Student: The target is a phage gp6-like head-tail connector protein from Comamonadaceae: MTIISIEEARHHLRVEPDYPAEQVLPYLEGAESLAQRYLNRRVFATQAELDVARQSMVASLQTAAEARDDALEAARQVADCVAREMLTKQAHAIYADAVAEQRRVARGMVIEPHVRNGILLILGHLDENRETVARGISVADLPMGAIYFLRPSRVDWGI

The starting binder is this nanobody: EVQLVESGGGLVQAGGSLRLSCAASGFTFPIIFTYWYRQAPGKEREWVAAISSSGSTNYADSVKGRFTISRDNSKNTVYLQMNSLKPEDTAVYYCNVEALRSDGNILDYWGQGTQVTVSS

Folding the sequences together gives this model.
């Protein structure tokens, strides 16, 4: 939520410096989240933040594996066959999500001007379309102007 | 089988027009963005134009006002109308799509390209 400062976000939206944070922050966080999903990588404000996240990857994966193993053990204690199967699948799905997140961190980047421009264009789009945002928005709804800036930094996990 | 087939290339005199087509078939996931790129001999591939599934468009500065990207959803085809062609537009033109898989991954597909040659 803090890749781009709220002050910079306010400036981009052309609102006063004391404009309420609750009117900006959800849209800024949404814009940053959508940009990172399109890029298929985490974006960090500084090299130090990226380095810390990468150094923590092993511990984060170990914590996720332990949580998965605990959930699998708890699932084995459930007598109902259908419930046991669903809990087992859930444990594996949550772990897979954690692995995917760490892959985005491994391929992470420090913000660059073109990515900043892409995020700010998404922010402006979300601000102009507040009612649509309340109903949900996906990468497919992003304006092509923002995609133009983001695409050079997008990475592919492969097929 | 997923296929992107470009067509409509050829030889044209400067000032002339061509319309390129990119026909998509075999996709099991929705195509969300379609792009035209071009590559002249000895140069890097460069972006030309883009269109989203909602119809939002964008163009490289070098082609604004001369090229128009459009789509025909009934034919699953994207077009590039190229007017006022110049010799520097000579290149192989490539169609590229991004498709959104249900798990949120975005997959890239490229066509094989179609040659456009603009003579003086």
């Amino acid at each position: 939520m803090t890749i781009i400062s709220i002050e910079e976000a306010r400036h981009h939206l052309r609102v006063e410096p004391d404009y309420p944070a609750e009117q900006v922050l959800p849209y800024l966080e949404g814009a940053e989240s959508l940009a990172q999903r399109y890029l298929n990588r985490r974006v960090f404000a500084t090299q130090a933040e990226l380095d810390v996240a990468r150094q923590s990857m092993v511990a984060s994966l170990q914590t996720a594996a332990e949580a998965r193993d605990d959930a699998l053990e708890a699932a084995r204690q459930v007598a109902d066959c259908v419930a046991r199967e669903m809990l087992t699948k859930q444990a594996h799905a949550i772990y897979a999500d954690a692995v995917a997140e760490q892959r985005r961190v491994a391929r992470g980047m420090v913000i660059e001007p073109h990515v900043r421009n892409g995020i700010l264009l998404i922010l402006g789009h979300l601000d102009e379309n507040r009612e649509t945002v309340a109903r949900g928005i996906s990468v497919a709804d992003l304006p092509m102007g923002a995609i133009y800036f983001l695409r050079p930094s997008r990475v592919d996990w492969g097929i | 089988e997923v296929q992107l087939v470009e067509s409509g290339g050829g030889l044209v005199q400067a000032g002339g027009s061509l319309r390129l087509s990119c026909a998509a078939s075999g996709f099991t996931f929705p195509i969300i963005f379609t792009y035209w790129y071009r590559q002249a001999p000895g140069k890097e591939r460069e972006w030309v134009a883009a269109i989203s599934s909602s119809g939002s468009t964008n163009y490289a500065d070098s082609v604004k006002g001369r090229f128009t990207i459009s789509r025909d959803n009934s034919k699953n085809t994207v077009y590039l109308q190229m007017n006022s062609l110049k010799p520097e537009d000579t290149a192989v033109y490539y169609c590229n799509v991004e498709a959104l898989r249900s798990d949120g991954n975005i997959l890239d597909y490229w066509g094989q390209g179609t040659q456009v040659t603009v003579s003086s």

How does it sit on the target?

Tutor: Its CDRs and part of its framework cover a largely hydrophobic patch and a charged one. Numbering each chain sequentially, with no antibody scheme, binder Phe33 nestles against target Tyr38, Val139, Met144 and Ile147. CDR2 covers that methionine, and framework Trp47 rests on target Tyr148. Binder Glu98 and Asp108 form salt bridges with target Arg151 and Arg154, while binder Tyr37 and Asn96 hydrogen-bond to the first of those arginines. All the structures and binding effects here are computed, not measured.

Student: What does L107P in CDR3 do?

Tutor: It is predicted to boost binding, and becomes the best design so far. Binder Leu107 has no consistent target contact, and the proline only grazes target Arg154, which loses its salt bridge to binder Asp108. The contacts don't explain the gain, but proline restricts the backbone and may hold the loop in a useful shape.

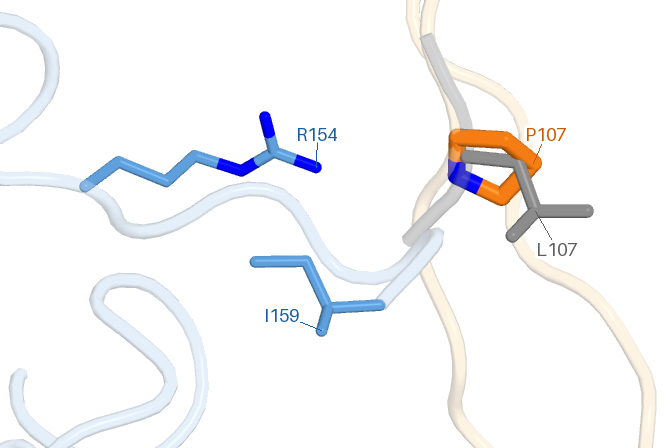
L107P is shown with target Arg154 and Ile159, with the old side chain gray, the new one orange and target residues blue. Only one of the repeated predictions is pictured each time, with dashes for its possible hydrogen bonds; the text counts only contacts that most of the models share.

Student: With Pro107 kept, what about N58H in CDR2?

Tutor: Computed binding goes down, so Asn58 stays. The asparagine lies against target Met144, histidine also reaches target Tyr148, and binder Asp108 regains its bridge to target Arg154. Those added contacts leave the decline unexplained.

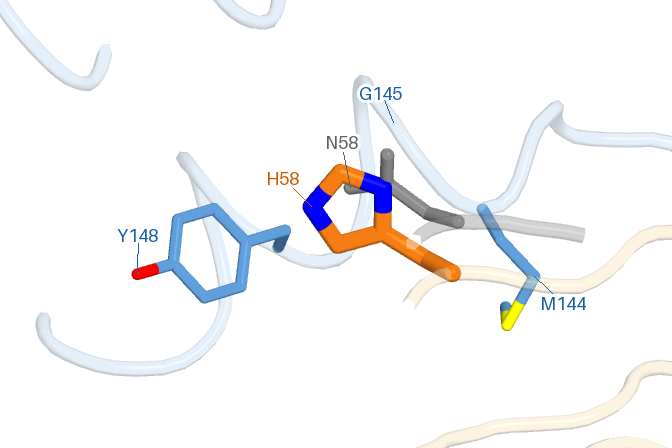
N58H is shown with target Met144, Gly145 and Tyr148.

Student: And Y35F in CDR1?

Tutor: Predicted binding is essentially unchanged, and the change isn't kept. Both rings lean on target Arg151, and phenylalanine also meets target Ile147. The tyrosine's hydroxyl appears dispensable.

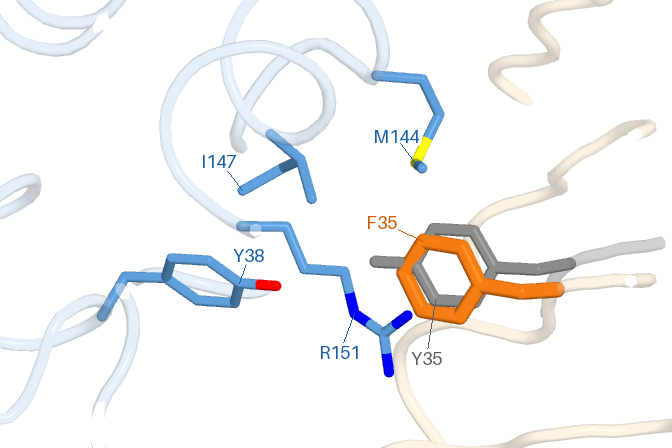
Y35F is shown with target Tyr38, Met144, Ile147 and Arg151.

Student: What happens with P107G?

Tutor: Computed binding goes down sharply, so Pro107 remains. The proline only brushes target Arg154, yet with glycine the nanobody can't be placed reliably. Glycine gives the backbone more freedom than leucine or proline, which fits the idea that this loop benefits from restraint.

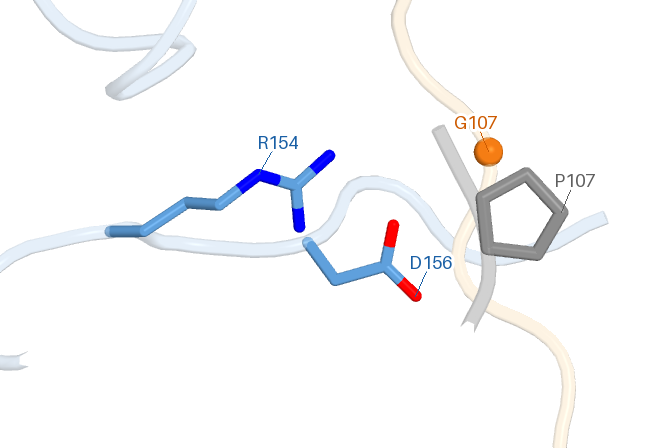
P107G is shown with target Arg154 and Asp156.

Student: Suppose the proline moves over by one, with I106P and P107L?

Tutor: That is predicted to diminish binding greatly, and neither change is kept. Binder Ile106 normally touches target Val139 and Trp157 and makes a backbone hydrogen bond to target Arg154, but this variant has no dependable bound arrangement. Since the starting design tolerates Leu107, Pro106 is the likely cause. Proline lacks a backbone NH and could disrupt that pairing.

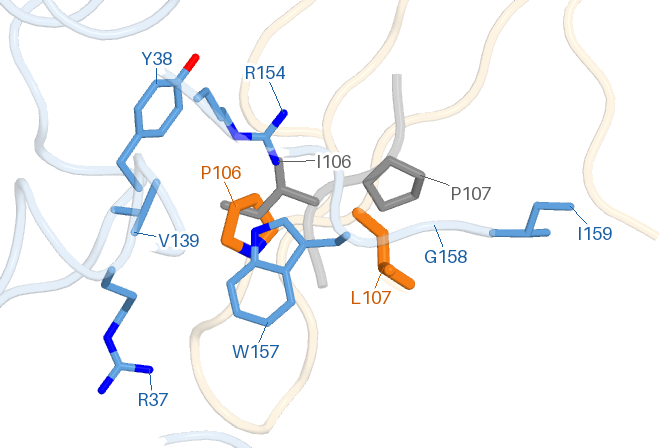
I106P and P107L are shown with target Arg37, Tyr38, Val139, Arg154, Trp157, Gly158 and Ile159.

Student: How about F33K, S52A and N96Y together?

Tutor: Computed binding falls steeply, the variant's placement is uncertain, and it is set aside. Lysine puts a charge where binder Phe33 fills the hydrophobic patch. Alanine trims binder Ser52 beside target Met144, and a bulky tyrosine replaces binder Asn96, a hydrogen-bond partner of target Arg151. The charge and the bulk are plausible causes, though neither is isolated.

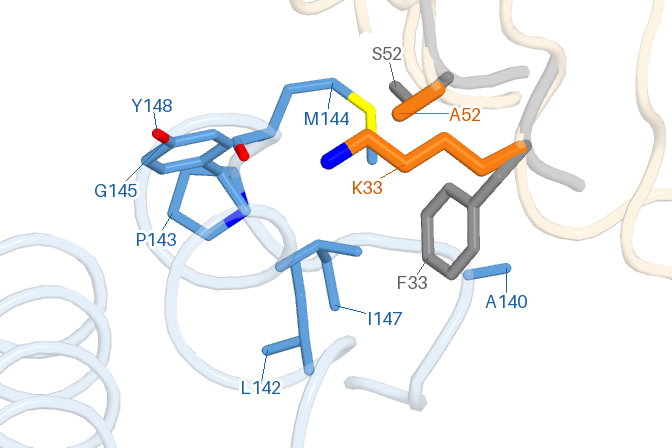
F33K and S52A, laid onto the earlier design's pose, are shown with target Ala140, Leu142, Pro143, Met144, Gly145, Ile147 and Tyr148.

Student: What do E98D and I106V do?

Tutor: They are predicted to diminish binding substantially, so both are dropped. Binder Asp98 keeps the salt bridges to target Arg151 and Arg154 and the hydrogen bond to target Tyr38, but loses glutamate's packing against Tyr38 and Arg151. Binder Val106 trades packing on target Trp157 for a backbone hydrogen bond to it. CDR1 contacts shift, and binder Ser56 and Asn58 let go of target Met144. Each side chain is just one carbon smaller, so reach may matter even when the chemistry is conserved.

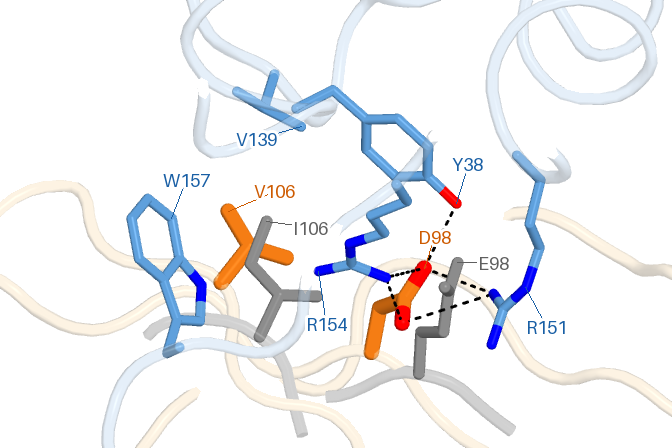
E98D and I106V are shown with target Tyr38, Val139, Arg151, Arg154 and Trp157.

Student: And the variant with F33N, S52N and I106F?

Tutor: Computed binding goes far down, and it isn't carried forward. Binder Asn33 only skims target Met144 and Ile147, giving up the ring's broad contact. Binder Asn52 still meets that methionine, though Ser56 and Asn58 lose it. Binder Phe106 keeps its backbone hydrogen bond but lies against target Tyr38 in place of Trp157. Losing Phe33 is a reasonable suspect, but the changes can't be separated.

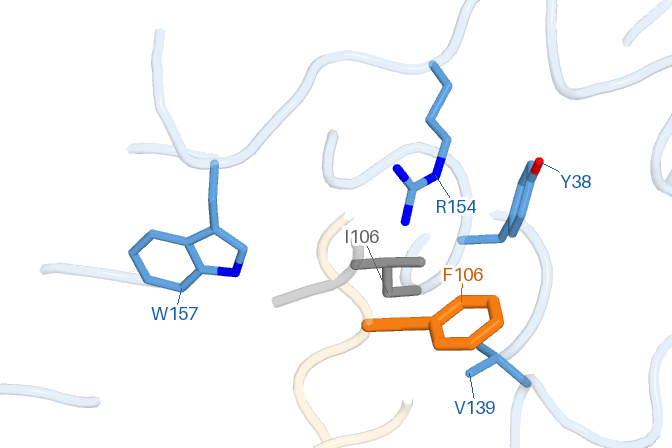
I106F is shown with target Tyr38, Val139, Arg154 and Trp157.

Student: What about A50F, S53F and T57W, all in CDR2?

Tutor: These are predicted to diminish binding severely and are discarded. Binder Ala50 and Thr57 lightly touch target Met144, as Ser53 does target Ala140. With aromatic rings at all three, no convincing complex emerges, perhaps because they crowd the interface or distort the loop.

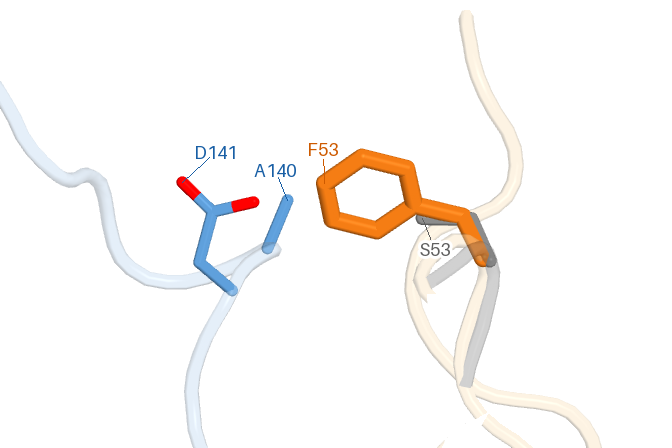
S53F, laid onto the earlier design's pose, is shown with target Ala140 and Asp141.

Student: How do N96Q and I106S fare?

Tutor: Computed binding drops a long way, and neither stays. The variant can't be positioned with confidence, so its contacts are unknown. Glutamine may be too long to reproduce binder Asn96's hydrogen bond to target Arg151, and small, polar serine probably can't replace isoleucine against target Val139 and Trp157.

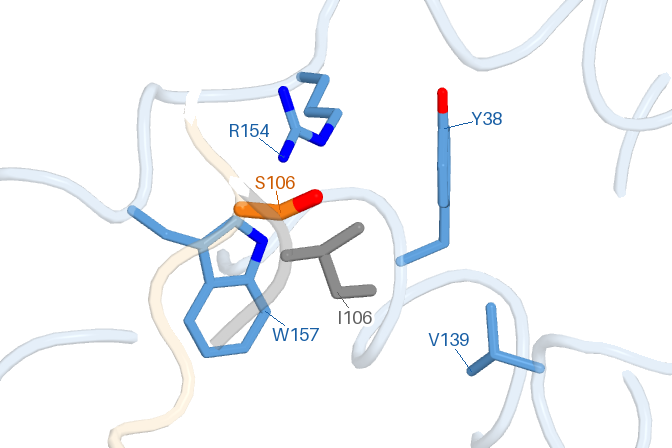
I106S, laid onto the earlier design's pose, is shown with target Tyr38, Val139, Arg154 and Trp157.

Student: What does Y35L give?

Tutor: A large fall in computed binding, so Tyr35 stays. Leucine still touches target Arg151, and binder Asp108 regains its bridge to target Arg154, but binder Ser56 and Asn58 lose target Met144. Since phenylalanine is tolerated, the position seems to need a flat aromatic ring, which suits arginine's planar charged group.

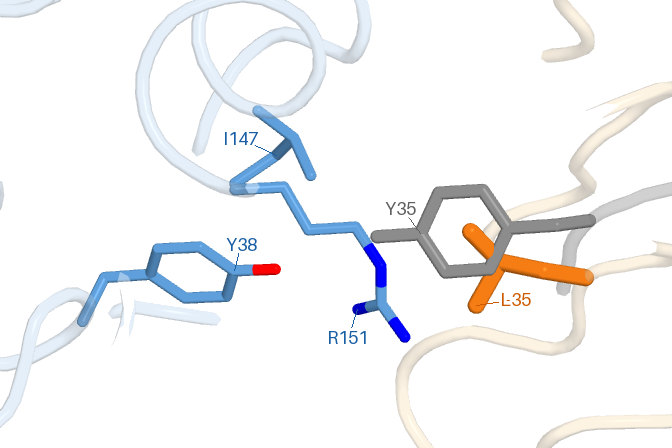
Y35L is shown with target Tyr38, Ile147 and Arg151.

Student: And I51V?

Tutor: Computed binding holds about level, and the binder keeps Ile51. Either side chain makes only glancing contact with target Met144, so the missing carbon probably matters little.

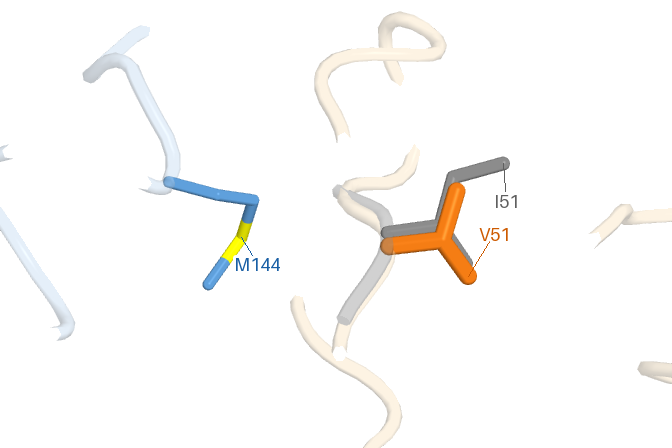
I51V is shown with target Met144.

Student: What if Y35F and N58H come together with N105S?

Tutor: The combination is predicted to boost binding and becomes the best design so far. Binder Phe35 adds target Ile147 to its Arg151 contact, and binder His58 spans target Met144, Gly145 and Tyr148. Binder Ser105 rests on target Trp157, as the asparagine does. Framework Tyr37 and Trp47 gain packing against target Arg151, and Trp47 picks up target Met144 while binder Ser52 loses it. Alone, Y35F is neutral and N58H unfavorable, so the gain could come from N105S or from the changes acting together.

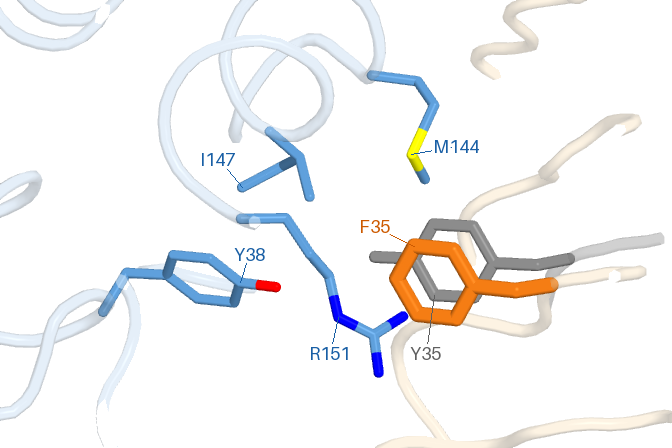
Y35F is shown in this variant with target Tyr38, Met144, Ile147 and Arg151.

Student: From there, what do T57Y and D108T do?

Tutor: Computed binding goes up, and both join the best design so far. Binder position 57 hardly reaches target Met144 either way. Binder Asp108 bridges to target Arg151 and Arg154, but sits near the like charge of target Asp156. Threonine gives up those bridges and hydrogen-bonds to Arg154 and Asp156, with a backbone bond to Asp156 too. Binder Trp47 meanwhile loses target Arg151. Relief of repulsion is a plausible explanation, though T57Y may contribute.

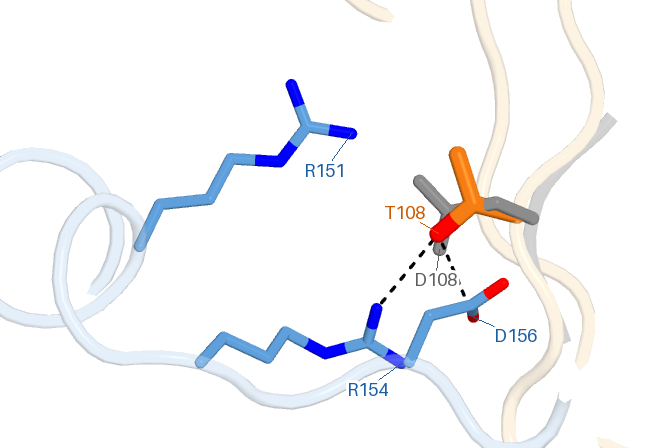
D108T is shown with target Arg151, Arg154 and Asp156.

Student: How about S52A with H58S?

Tutor: That pair is predicted to diminish binding and isn't kept. Binder position 52 stays at the fringe of target Met144. Binder Ser58 holds that methionine but loses target Gly145 and Tyr148. Binder Phe33 and Trp47 also shed some packing, while Ile106 gains some. Histidine's reach may help in this setting, although N58H alone shows that it doesn't always.

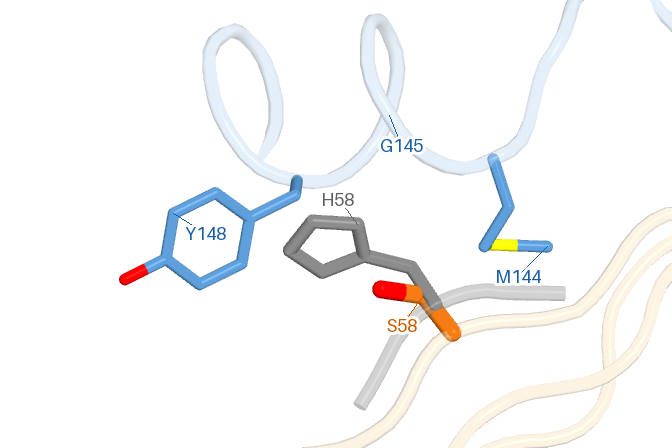
H58S is shown with target Met144, Gly145 and Tyr148.

Student: And A50F, S54W and Y57V?

Tutor: Computed binding goes down heavily, and the variant, which has no trustworthy placement, is dropped. Binder Ala50 sits directly against target Met144, whereas binder Ser54 and Tyr57 only graze target Ala140 and Met144, respectively. Both variants containing A50F fare badly, suggesting limited room there, but each also introduces a tryptophan.

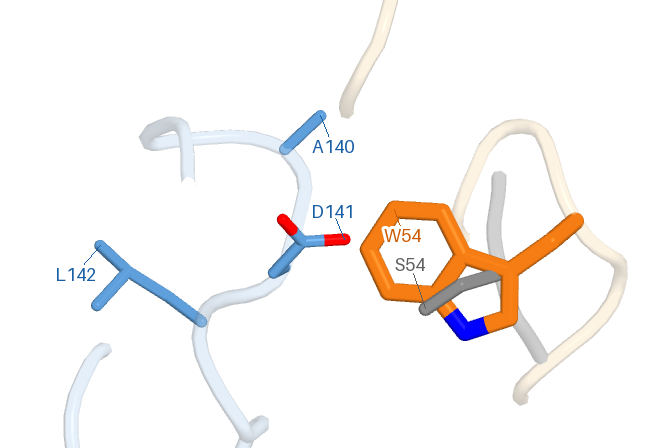
S54W, laid onto the earlier design's pose, is shown with target Ala140, Asp141 and Leu142.

Student: Which design is best overall?

Tutor: The one carrying Y35F, T57Y, N58H, N105S, L107P and D108T: EVQLVESGGGLVQAGGSLRLSCAASGFTFPIIFTFWYRQAPGKEREWVAAISSSGSYHYADSVKGRFTISRDNSKNTVYLQMNSLKPEDTAVYYCNVEALRSDGSIPTYWGQGTQVTVSS

It is predicted to bind far better than the starting design, and its interface is modelled with confidence.

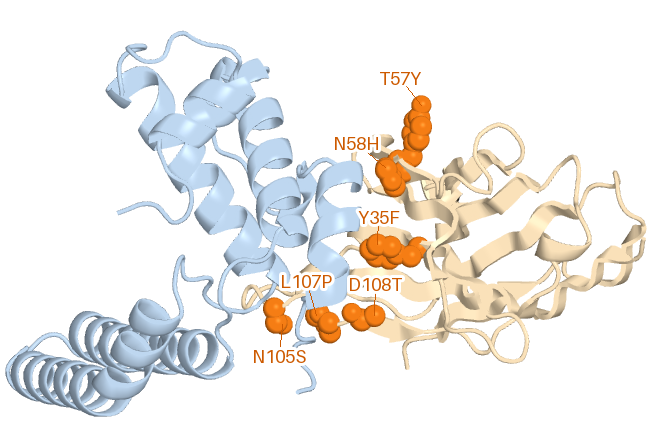
The whole final complex shows the target in pale blue and the binder in pale orange, with side chains that differ from the start as orange spheres.

Student: So what does this target want from a binder?

Tutor: The predictions favor aromatic cover for the patch around target Met144, Ile147 and Tyr148, supplied by binder Phe33 and Trp47, with a small Ala50 alongside. Binder His58 suits this patch in the company of Phe35 and Ser105. Around target Arg151 and Arg154, they favor an aromatic ring at binder position 35, hydrogen bonds from Tyr37 and Asn96, and the long acidic side chain of Glu98. Further along CDR3, they favor Ile106 against target Val139 and Trp157, proline at 107, and a neutral hydrogen-bonding threonine at 108, beside target Asp156.

They disfavor leucine at binder position 35, glycine at 107 and proline at 106. With less certainty, because the changes come in groups, they also argue against polar or charged replacements for Phe33, larger residues at 50 or 96, and shorter ones at 98 or 106.